# Antibody Fv mutants against arsenate reductase

The target is an arsenate reductase from Campylobacterota, and the binder is an antibody Fv.

Target sequence: MIKVYGIKNCGSVKKALHFLEEHKIQYEFIDFKKTPPSQEELELWLKTIPLTTLCNHKGTTYKKLGLKDKNLSQEEIKDYLLKEPTLIKRPVISTPNETIVGFDLEKYEKMQW

Starting design: VH: QVQLQESGPGLVKPSETLSLTCTVSGFSDSSRSQHWVRQAPGKGLEWLGVIFSFDITDYNTPFTSRLTISVDTSKNQFSLKLSSVTAADTAVYYCARYERYGLAHWGQGTLVTVSS VL: EIVLTQSPDFQSVTPKEKVTITCRASQSVSKSLHWYQQKPDQSPKLLIKHASTLESGIPSRFSGSGSGTDFTLTINSLEAEDAATYYCQQGIIVQLTFGQGTKLEIK

Computed backbone of the complex, before any changes:
Amino acid sequence: MIKVYGIKNCGSVKKALHFLEEHKIQYEFIDFKKTPPSQEELELWLKTIPLTTLCNHKGTTYKKLGLKDKNLSQEEIKDYLLKEPTLIKRPVISTPNETIVGFDLEKYEKMQW
Amino acid sequence: QVQLQESGPGLVKPSETLSLTCTVSGFSDSSRSQHWVRQAPGKGLEWLGVIFSFDITDYNTPFTSRLTISVDTSKNQFSLKLSSVTAADTAVYYCARYERYGLAHWGQGTLVTVSS
Amino acid sequence: EIVLTQSPDFQSVTPKEKVTITCRASQSVSKSLHWYQQKPDQSPKLLIKHASTLESGIPSRFSGSGSGTDFTLTINSLEAEDAATYYCQQGIIVQLTFGQGTKLEIK
């Protein structure tokens, strides 16, 4: 089962859903605001996705928390992602074969879904 | 076969809310998105918005403040509400549905006239 | 917003002739470009999907080609029932857009 994690009112999430539905790919949507990721899910994603890629450095939450100026360790960043899932770049798409972050049409077209 | 049927009042007064329903039948649930498109008399096609699974919506930018698309899954019914209408909203309104690339299924359309 | 510009806006055509309609996108839509036929007082009907794939039940005289920004719909031997307005539509982004339409009339 393909899982799409994100926030309902996010442009990149909507672009991803449009692609999946245009290609008749079935998916389950998981709303970060209702169901934050578990530590186990985060660690699974981090096996293939760099922490710097997974964290939304340009997002409103990152700026409001002042994280740029805090010189956080990687473990501290992970803790923030678990507590403030809006720091996670959206969408996170988990397939049986790989995990991808963000909307990237070229990557999506090459993937095996 | 997928069939779509629009219904609702054909005449709406200015400043009021246009309200339409699209009933969908004859499908296995492989497609999730439902679209609304309109066509003013003698004009081209104008996309209004979409509702995806999980009540996720997106609207054409000029309509974001006036348009609501919703679904009643128990009745397989999709609704369109367009508030504060003017004569410029007079059009044939279509519901349409994706079926692997593009809008494969369209209703017959319903004319809504905005007039006093 | 992705703007689709069709050419021509209208064309009078003779039966059995080859007709070519173009659609140009303001930015790349890859192959996410679909063509519709609309006859007077009827709903649009999907003809060509994904630039070049014929929808089920559409006569083989219709074909499509292109990728990126430039697309073509071709009717290889026009028949009288092909008199209609033709629209292209991009589906690369959620904000779907249609071309302005190309009206074909039989002369």

The site centers on a helix carrying K14, L17, H18, E21 and E22, and continues along the following loop to F29. Target residues have no prefix, while H: and L: mark the antibody's heavy and light chains. Numbering is sequential along each chain. All structures and binding effects here are inferred by computation, and none is measured.

In the starting design, which is the first lead, H:F52, H:F54 and H:I56 of CDR-H2 cover the patch around L17 and F29. Salt bridges join H:D58 to K14 and H:E99 to K24, and CDR-L3 meets H18. Each mutant is built on the current lead and compared with it.

## Mutant 1

H:S33V with H:I56F ranks far lower than the starting design. In the lead, H:S33 makes a backbone hydrogen bond to E21, and H:I56 sits among K8, K14, L17 and F29. The mutant cannot be placed reliably on the target, so its contacts are unknown. Both side chains grow, which makes crowding a plausible cause.

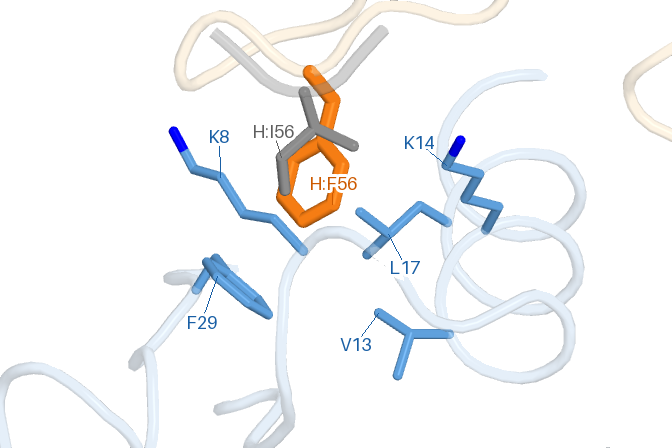
H:I56F near K8, K14, L17 and F29, with the old side chain in gray, the new one in orange and target residues in blue. Here and below, any dashes link polar atoms that lie close in one sampled model; only those that persist from model to model count as bonds in the text.

## Mutant 2

The calculation disfavors H:S33G with L:L96F. Glycine in CDR-H1 loses the backbone hydrogen bond to E21 and only grazes that residue. In CDR-L3, phenylalanine rests against H18, where leucine has no lasting contact. The added packing apparently fails to offset a looser hold on E21, and the starting design remains the lead.

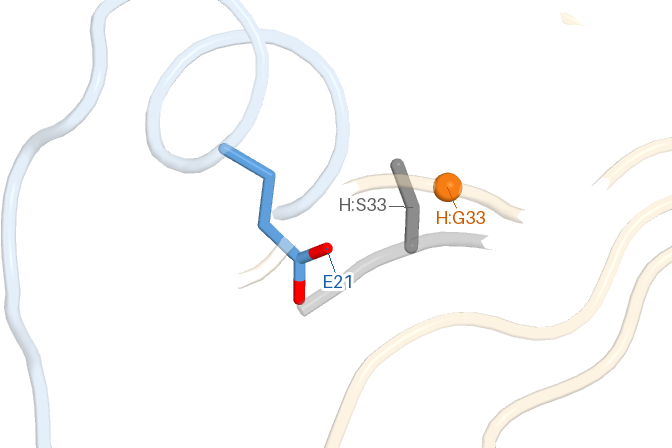
H:S33G beside target E21.

## Mutant 3

H:R32Y with L:H34R is computed to be strongly favorable. H:R32 only brushes E21, whereas tyrosine makes a backbone hydrogen bond to it. L:H34 has no stable contact, but arginine reaches from CDR-L1 to form a salt bridge with E22. In addition, H:S30 gains hydrogen bonding to Q26 and H:S31 to E21, while H:S33 loses its bond to E21 and H:Y98 its packing on H18.

Charge pairing and a better seated CDR-H1 may both contribute. The two mutations are carried forward in the new lead.

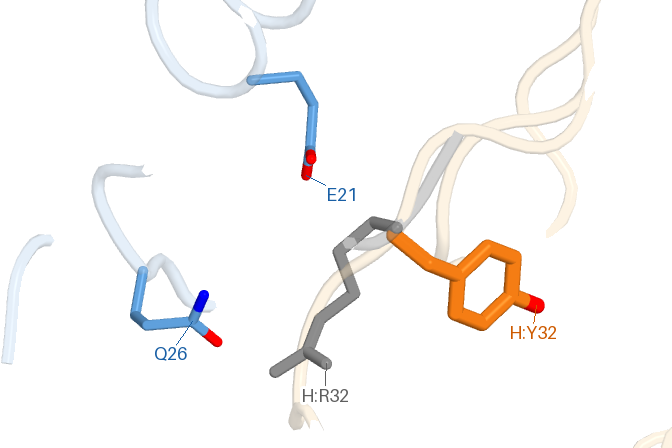
H:R32Y with target E21 and Q26.

## Mutant 4

Combining H:Y101F and L:I92Y gives a mutant that ranks worse than the current lead. In CDR-H3, phenylalanine still lies against E22 and H23 but lacks tyrosine's backbone-to-backbone hydrogen bond with E22. L:Y92 packs against L105, as isoleucine does. The H:S30 backbone bond to Q26, the H:S31 bond to E21 and the H:I56 contact with K14 also disappear, suggesting a shift beyond the mutated loops.

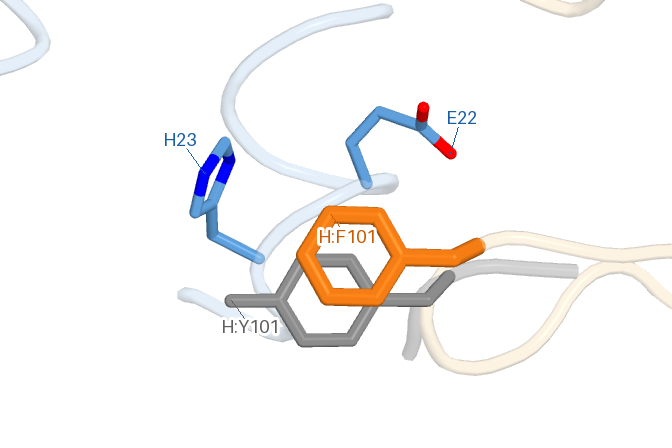
H:Y101F next to target E22 and H23.

## Mutant 5

H:E99R with H:Y101F ranks much worse. Arginine gives up the glutamate's salt bridge to K24 and finds no lasting partner, plausibly because two positive charges now face each other. H:F101 has a backbone bond to E22 but loses the packing on E22 and H23. In CDR-H1, H:S33 trades packing on E21 for hydrogen bonding, while H:S30 and H:S31 lose bonds to Q26 and E21, respectively.

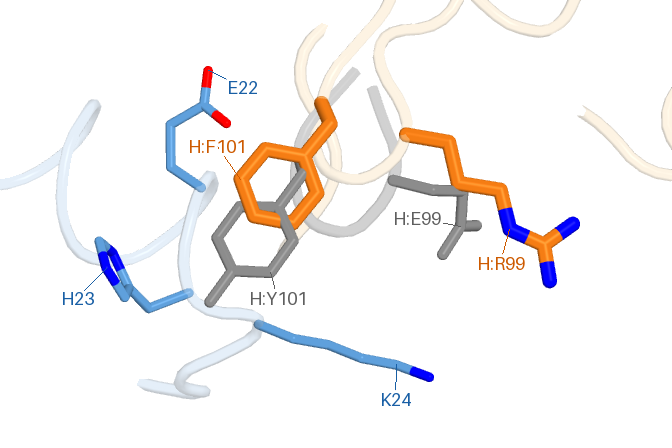
H:Y101F and H:E99R alongside target E22, H23 and K24.

## Mutant 6

The pair H:G102Y and L:S32I is strongly disfavored by the calculation. H:G102 lightly touches E22, yet the much larger tyrosine makes no persistent contact. L:S32 hydrogen-bonds to E22, which isoleucine's hydrocarbon side chain cannot do. Backbone bonds from H:S30 and H:S31 to Q26 are lost too, as is H:Y98 packing on E21. Removing a polar partner while adding bulk near the E22 carboxylate may explain the drop.

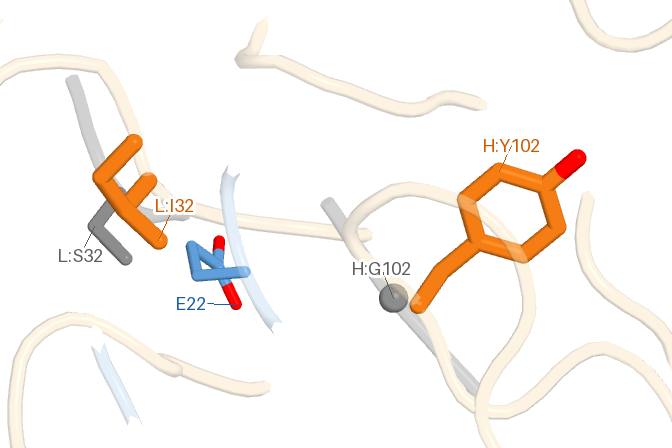
L:S32I and H:G102Y around target E22.

## Mutant 7

With L:I93L and L:V94T, the design ranks far lower. These CDR-L3 neighbors both engage H18 in the lead, L:I93 through a backbone hydrogen bond and L:V94 by packing against it and K14. Leucine merely skims H18 and F103, and threonine lies against K14 and K15. Hydrogen bonds from H:S30 to Q26 and from H:S31 to E21 also vanish. Even side chains of similar size seem able to unseat this loop from H18.

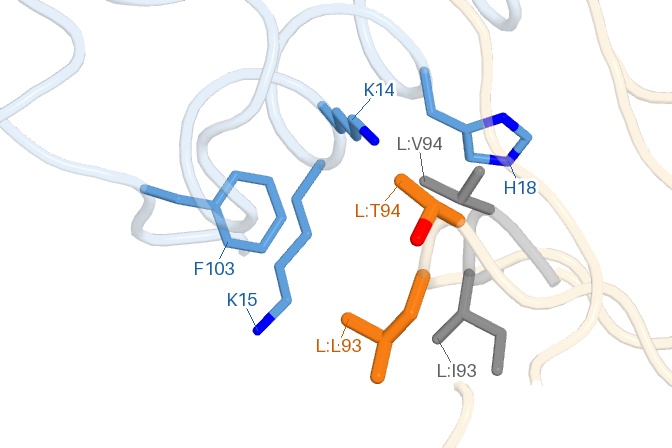
L:V94T and L:I93L with target K14, K15, H18 and F103.

## Mutant 8

H:Y101P with L:I92A is computed to be unfavorable. Proline, which has neither an aromatic ring nor a backbone NH, loses the bond to E22 and the packing on E22 and H23, and meets K24 instead. Alanine falls short of L105 and only grazes H18. H:S33 gains hydrogen bonding to E21, but H:S31 loses its own, and H:S30 releases Q26. Either mutation could be responsible, and mutant 3 remains the lead.

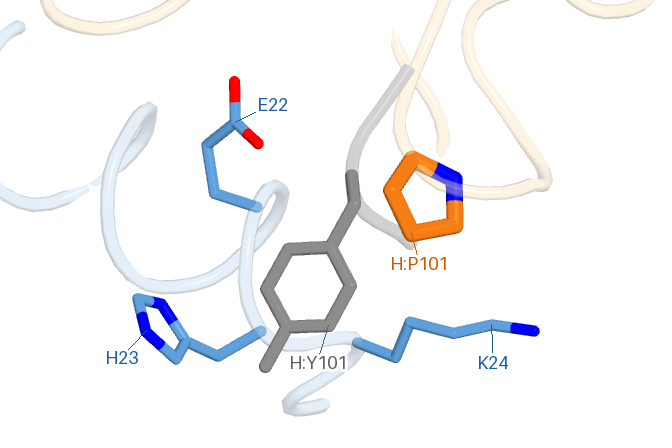
H:Y101P near target E22, H23 and K24.

## Mutant 9

The calculation heavily disfavors H:S31Y with L:S32I. In the lead, H:S31 hydrogen-bonds to E21 and Q26 while resting against Y27, and L:S32 bonds to E22. No dependable binding geometry emerges for the mutant. Tyrosine may be too large for the niche that H:S31 occupies, and isoleucine removes the hydroxyl facing E22.

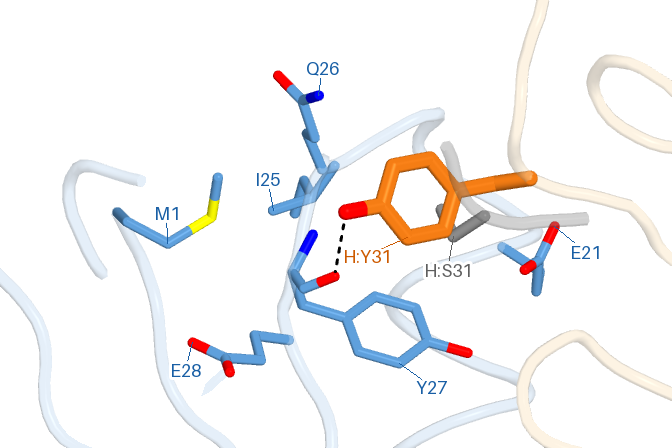
H:S31Y among target M1, E21, I25, Q26, Y27 and E28.

## Mutant 10

H:F54G with H:I56V ranks higher. H:F54 lies across Y27, E28 and F29 and makes a backbone bond to K8, whereas glycine only brushes K8 and F29. Valine keeps isoleucine's packing on K8, L17 and F29, but not on K14. H:S53 now meets Y27 and H:D29 meets Q26, while H:R100 and H:Y101 come away from H23 and H:Y101 loses its backbone bond to E22.

The contacts alone do not explain the gain, although a smaller, more flexible CDR-H2 might settle with less strain. Both mutations join the current lead.

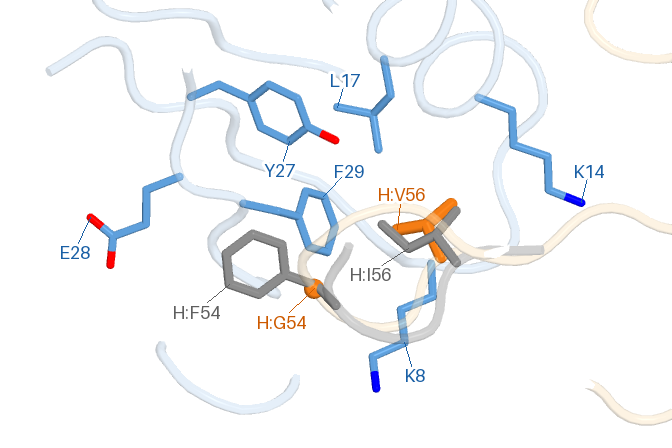
H:I56V and H:F54G with target K8, K14, L17, Y27, E28 and F29.

## Mutant 11

Introducing H:S30L and H:S33Y is computed to be very unfavorable. Leucine loses the hydrogen bonding of H:S30 to Q26, and neighboring H:S31 lets go of Q26 too. Tyrosine packs against E21, as H:S33 does. H:H35 gains packing and a hydrogen bond with E21, and H:Y101 regains its bond to E22, but these apparently cannot replace the polar network around Q26.

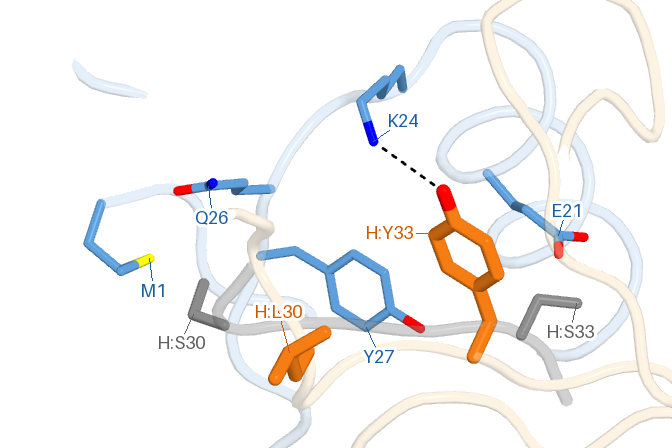
H:S33Y and H:S30L near target M1, E21, K24, Q26 and Y27.

## Mutant 12

H:S33Y with H:S53H ranks far worse than the current lead. The two serines sit directly against the target, H:S33 on E21 and H:S53 on Y27. The modelled complex is too uncertain to assign new contacts. Rings may simply not fit where these small residues allow a close approach.

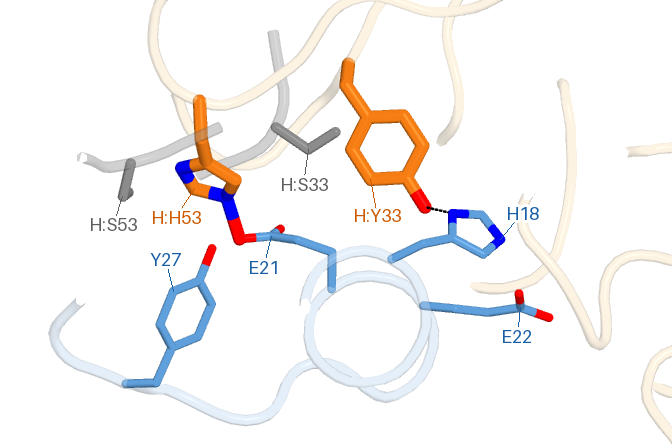
H:S53H and H:S33Y beside target H18, E21, E22 and Y27.

## Mutant 13

The mutant carrying H:D58W and L:L96F ranks much lower. Tryptophan still lies against K14 but cannot form aspartate's salt bridge. L:F96 turns a glancing contact with H18 into packing, and H:V56 picks up K14. The extra nonpolar contact seems a poor exchange for the charge pair, though L:L96F, also present in mutant 2, may carry its own cost.

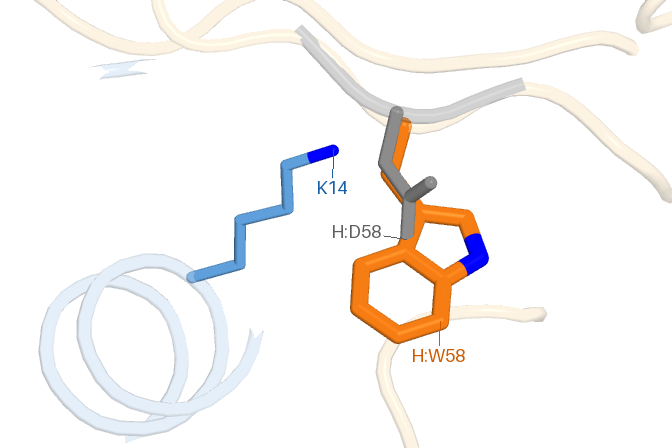
H:D58W next to target K14.

## Mutant 14

H:F52I with L:I92L is sharply disfavored by the calculation. The H:F52 ring spans L17, H18 and E21 on the helix, while L:I92 scarcely reaches H18 in this lead. The mutant has no trustworthy docked arrangement. Loss of the central aromatic surface is the likelier cause, although the pairing does not isolate it.

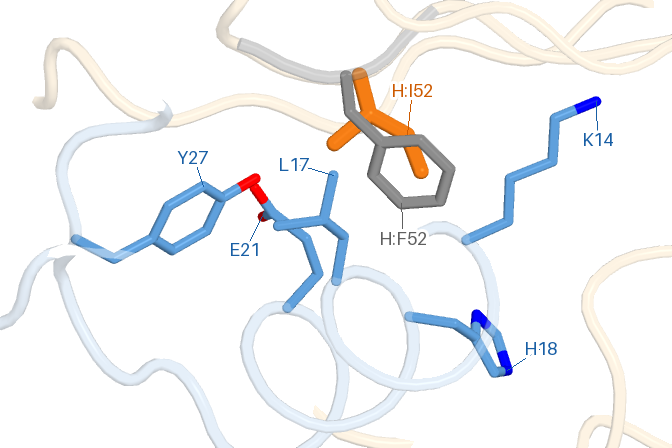
H:F52I facing target K14, L17, H18, E21 and Y27.

## Mutant 15

H:Y98I with L:S32Y ranks better. H:Y98 packs against E21 and E22 and hydrogen-bonds to E22, whereas isoleucine only skims these residues and H18. L:Y32 gives up serine's bond to E22 but lays its ring against E22, H23 and E109, and hydrogen-bonds to the latter two. H:Y101 recovers its backbone bond to E22 and its packing on H23, and L:I92 returns to L105.

Unlike the isoleucine tried in place of L:S32, tyrosine offers both reach and a hydroxyl, and trimming H:Y98 may help the loops settle around it. Both mutations are carried forward.

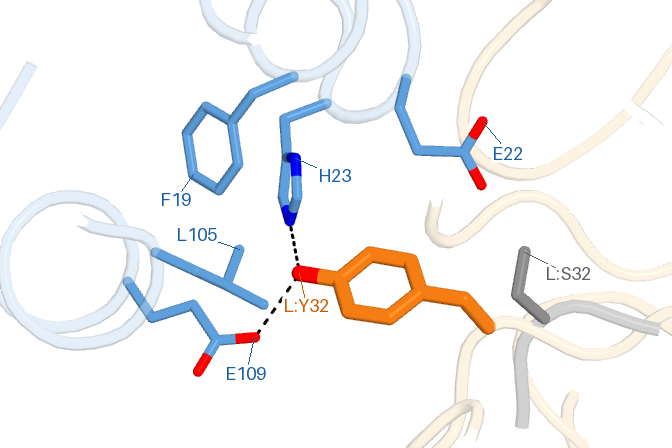
L:S32Y with target F19, E22, H23, L105 and E109.

## Mutant 16

L:I92A with L:I93S ranks about level with the current lead. Alanine loses L105 and just grazes H18, while serine preserves the backbone hydrogen bond to H18. L:V94 gains contact with K15, and L:Y32 loses packing on E22 and E109. The two isoleucine side chains appear dispensable here, perhaps because the backbone stays on H18. Neither mutation is kept.

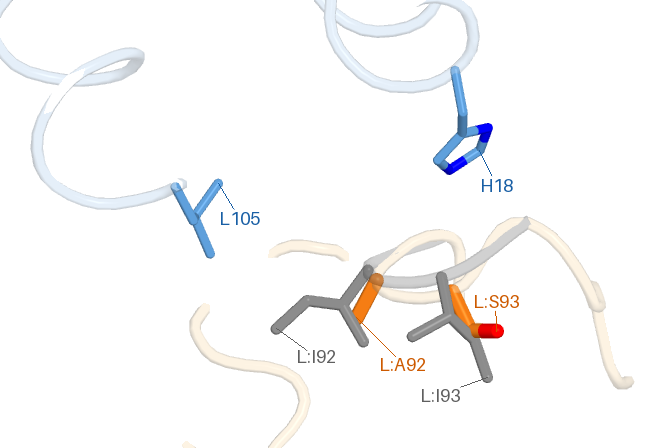
L:I92A and L:I93S near target H18 and L105.

## The final design and what the target wants

Mutant 15 is the best of the series and ranks far higher than the start. It carries H:R32Y, H:F54G, H:I56V, H:Y98I, L:S32Y and L:H34R.

Final design: VH: QVQLQESGPGLVKPSETLSLTCTVSGFSDSSYSQHWVRQAPGKGLEWLGVIFSGDVTDYNTPFTSRLTISVDTSKNQFSLKLSSVTAADTAVYYCARIERYGLAHWGQGTLVTVSS VL: EIVLTQSPDFQSVTPKEKVTITCRASQSVSKYLRWYQQKPDQSPKLLIKHASTLESGIPSRFSGSGSGTDFTLTINSLEAEDAATYYCQQGIIVQLTFGQGTKLEIK

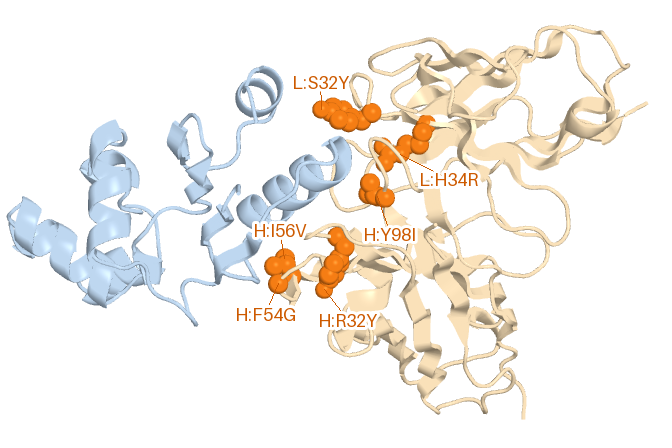
The whole final complex, with the target in pale blue, the binder in pale orange and side chains that differ from the start as orange spheres.

Because the mutations come in pairs, preferences at single positions are inferences. The predictions favor complementary charges, with the acids H:D58 at K14 and H:D29 and H:E99 at K24, and the base L:R34 at E22. Along E21, Q26 and Y27, they favor the small polar residues H:S30, H:S31, H:S33 and H:S53, supported by the backbone bond of H:Y32.

Aromatic rings are favored at H:F52, against the helix, and at H:Y101 and L:Y32, around E22 and H23. Compact aliphatic side chains suit H:V56, by L17 and F29, and L:V94, by K14 and H18. Backbone hydrogen bonds from H:T57 to K14 and from L:G91 and L:I93 to H18 complete the modelled grip, while H:G54 and H:I98 suggest that not every nearby position needs a ring.

The predictions disfavor designs that remove or reverse the paired charges, enlarge the heavy-chain serines at the interface, replace H:F52 with isoleucine, put isoleucine at L:32 beside E22, or draw CDR-L3 away from H18.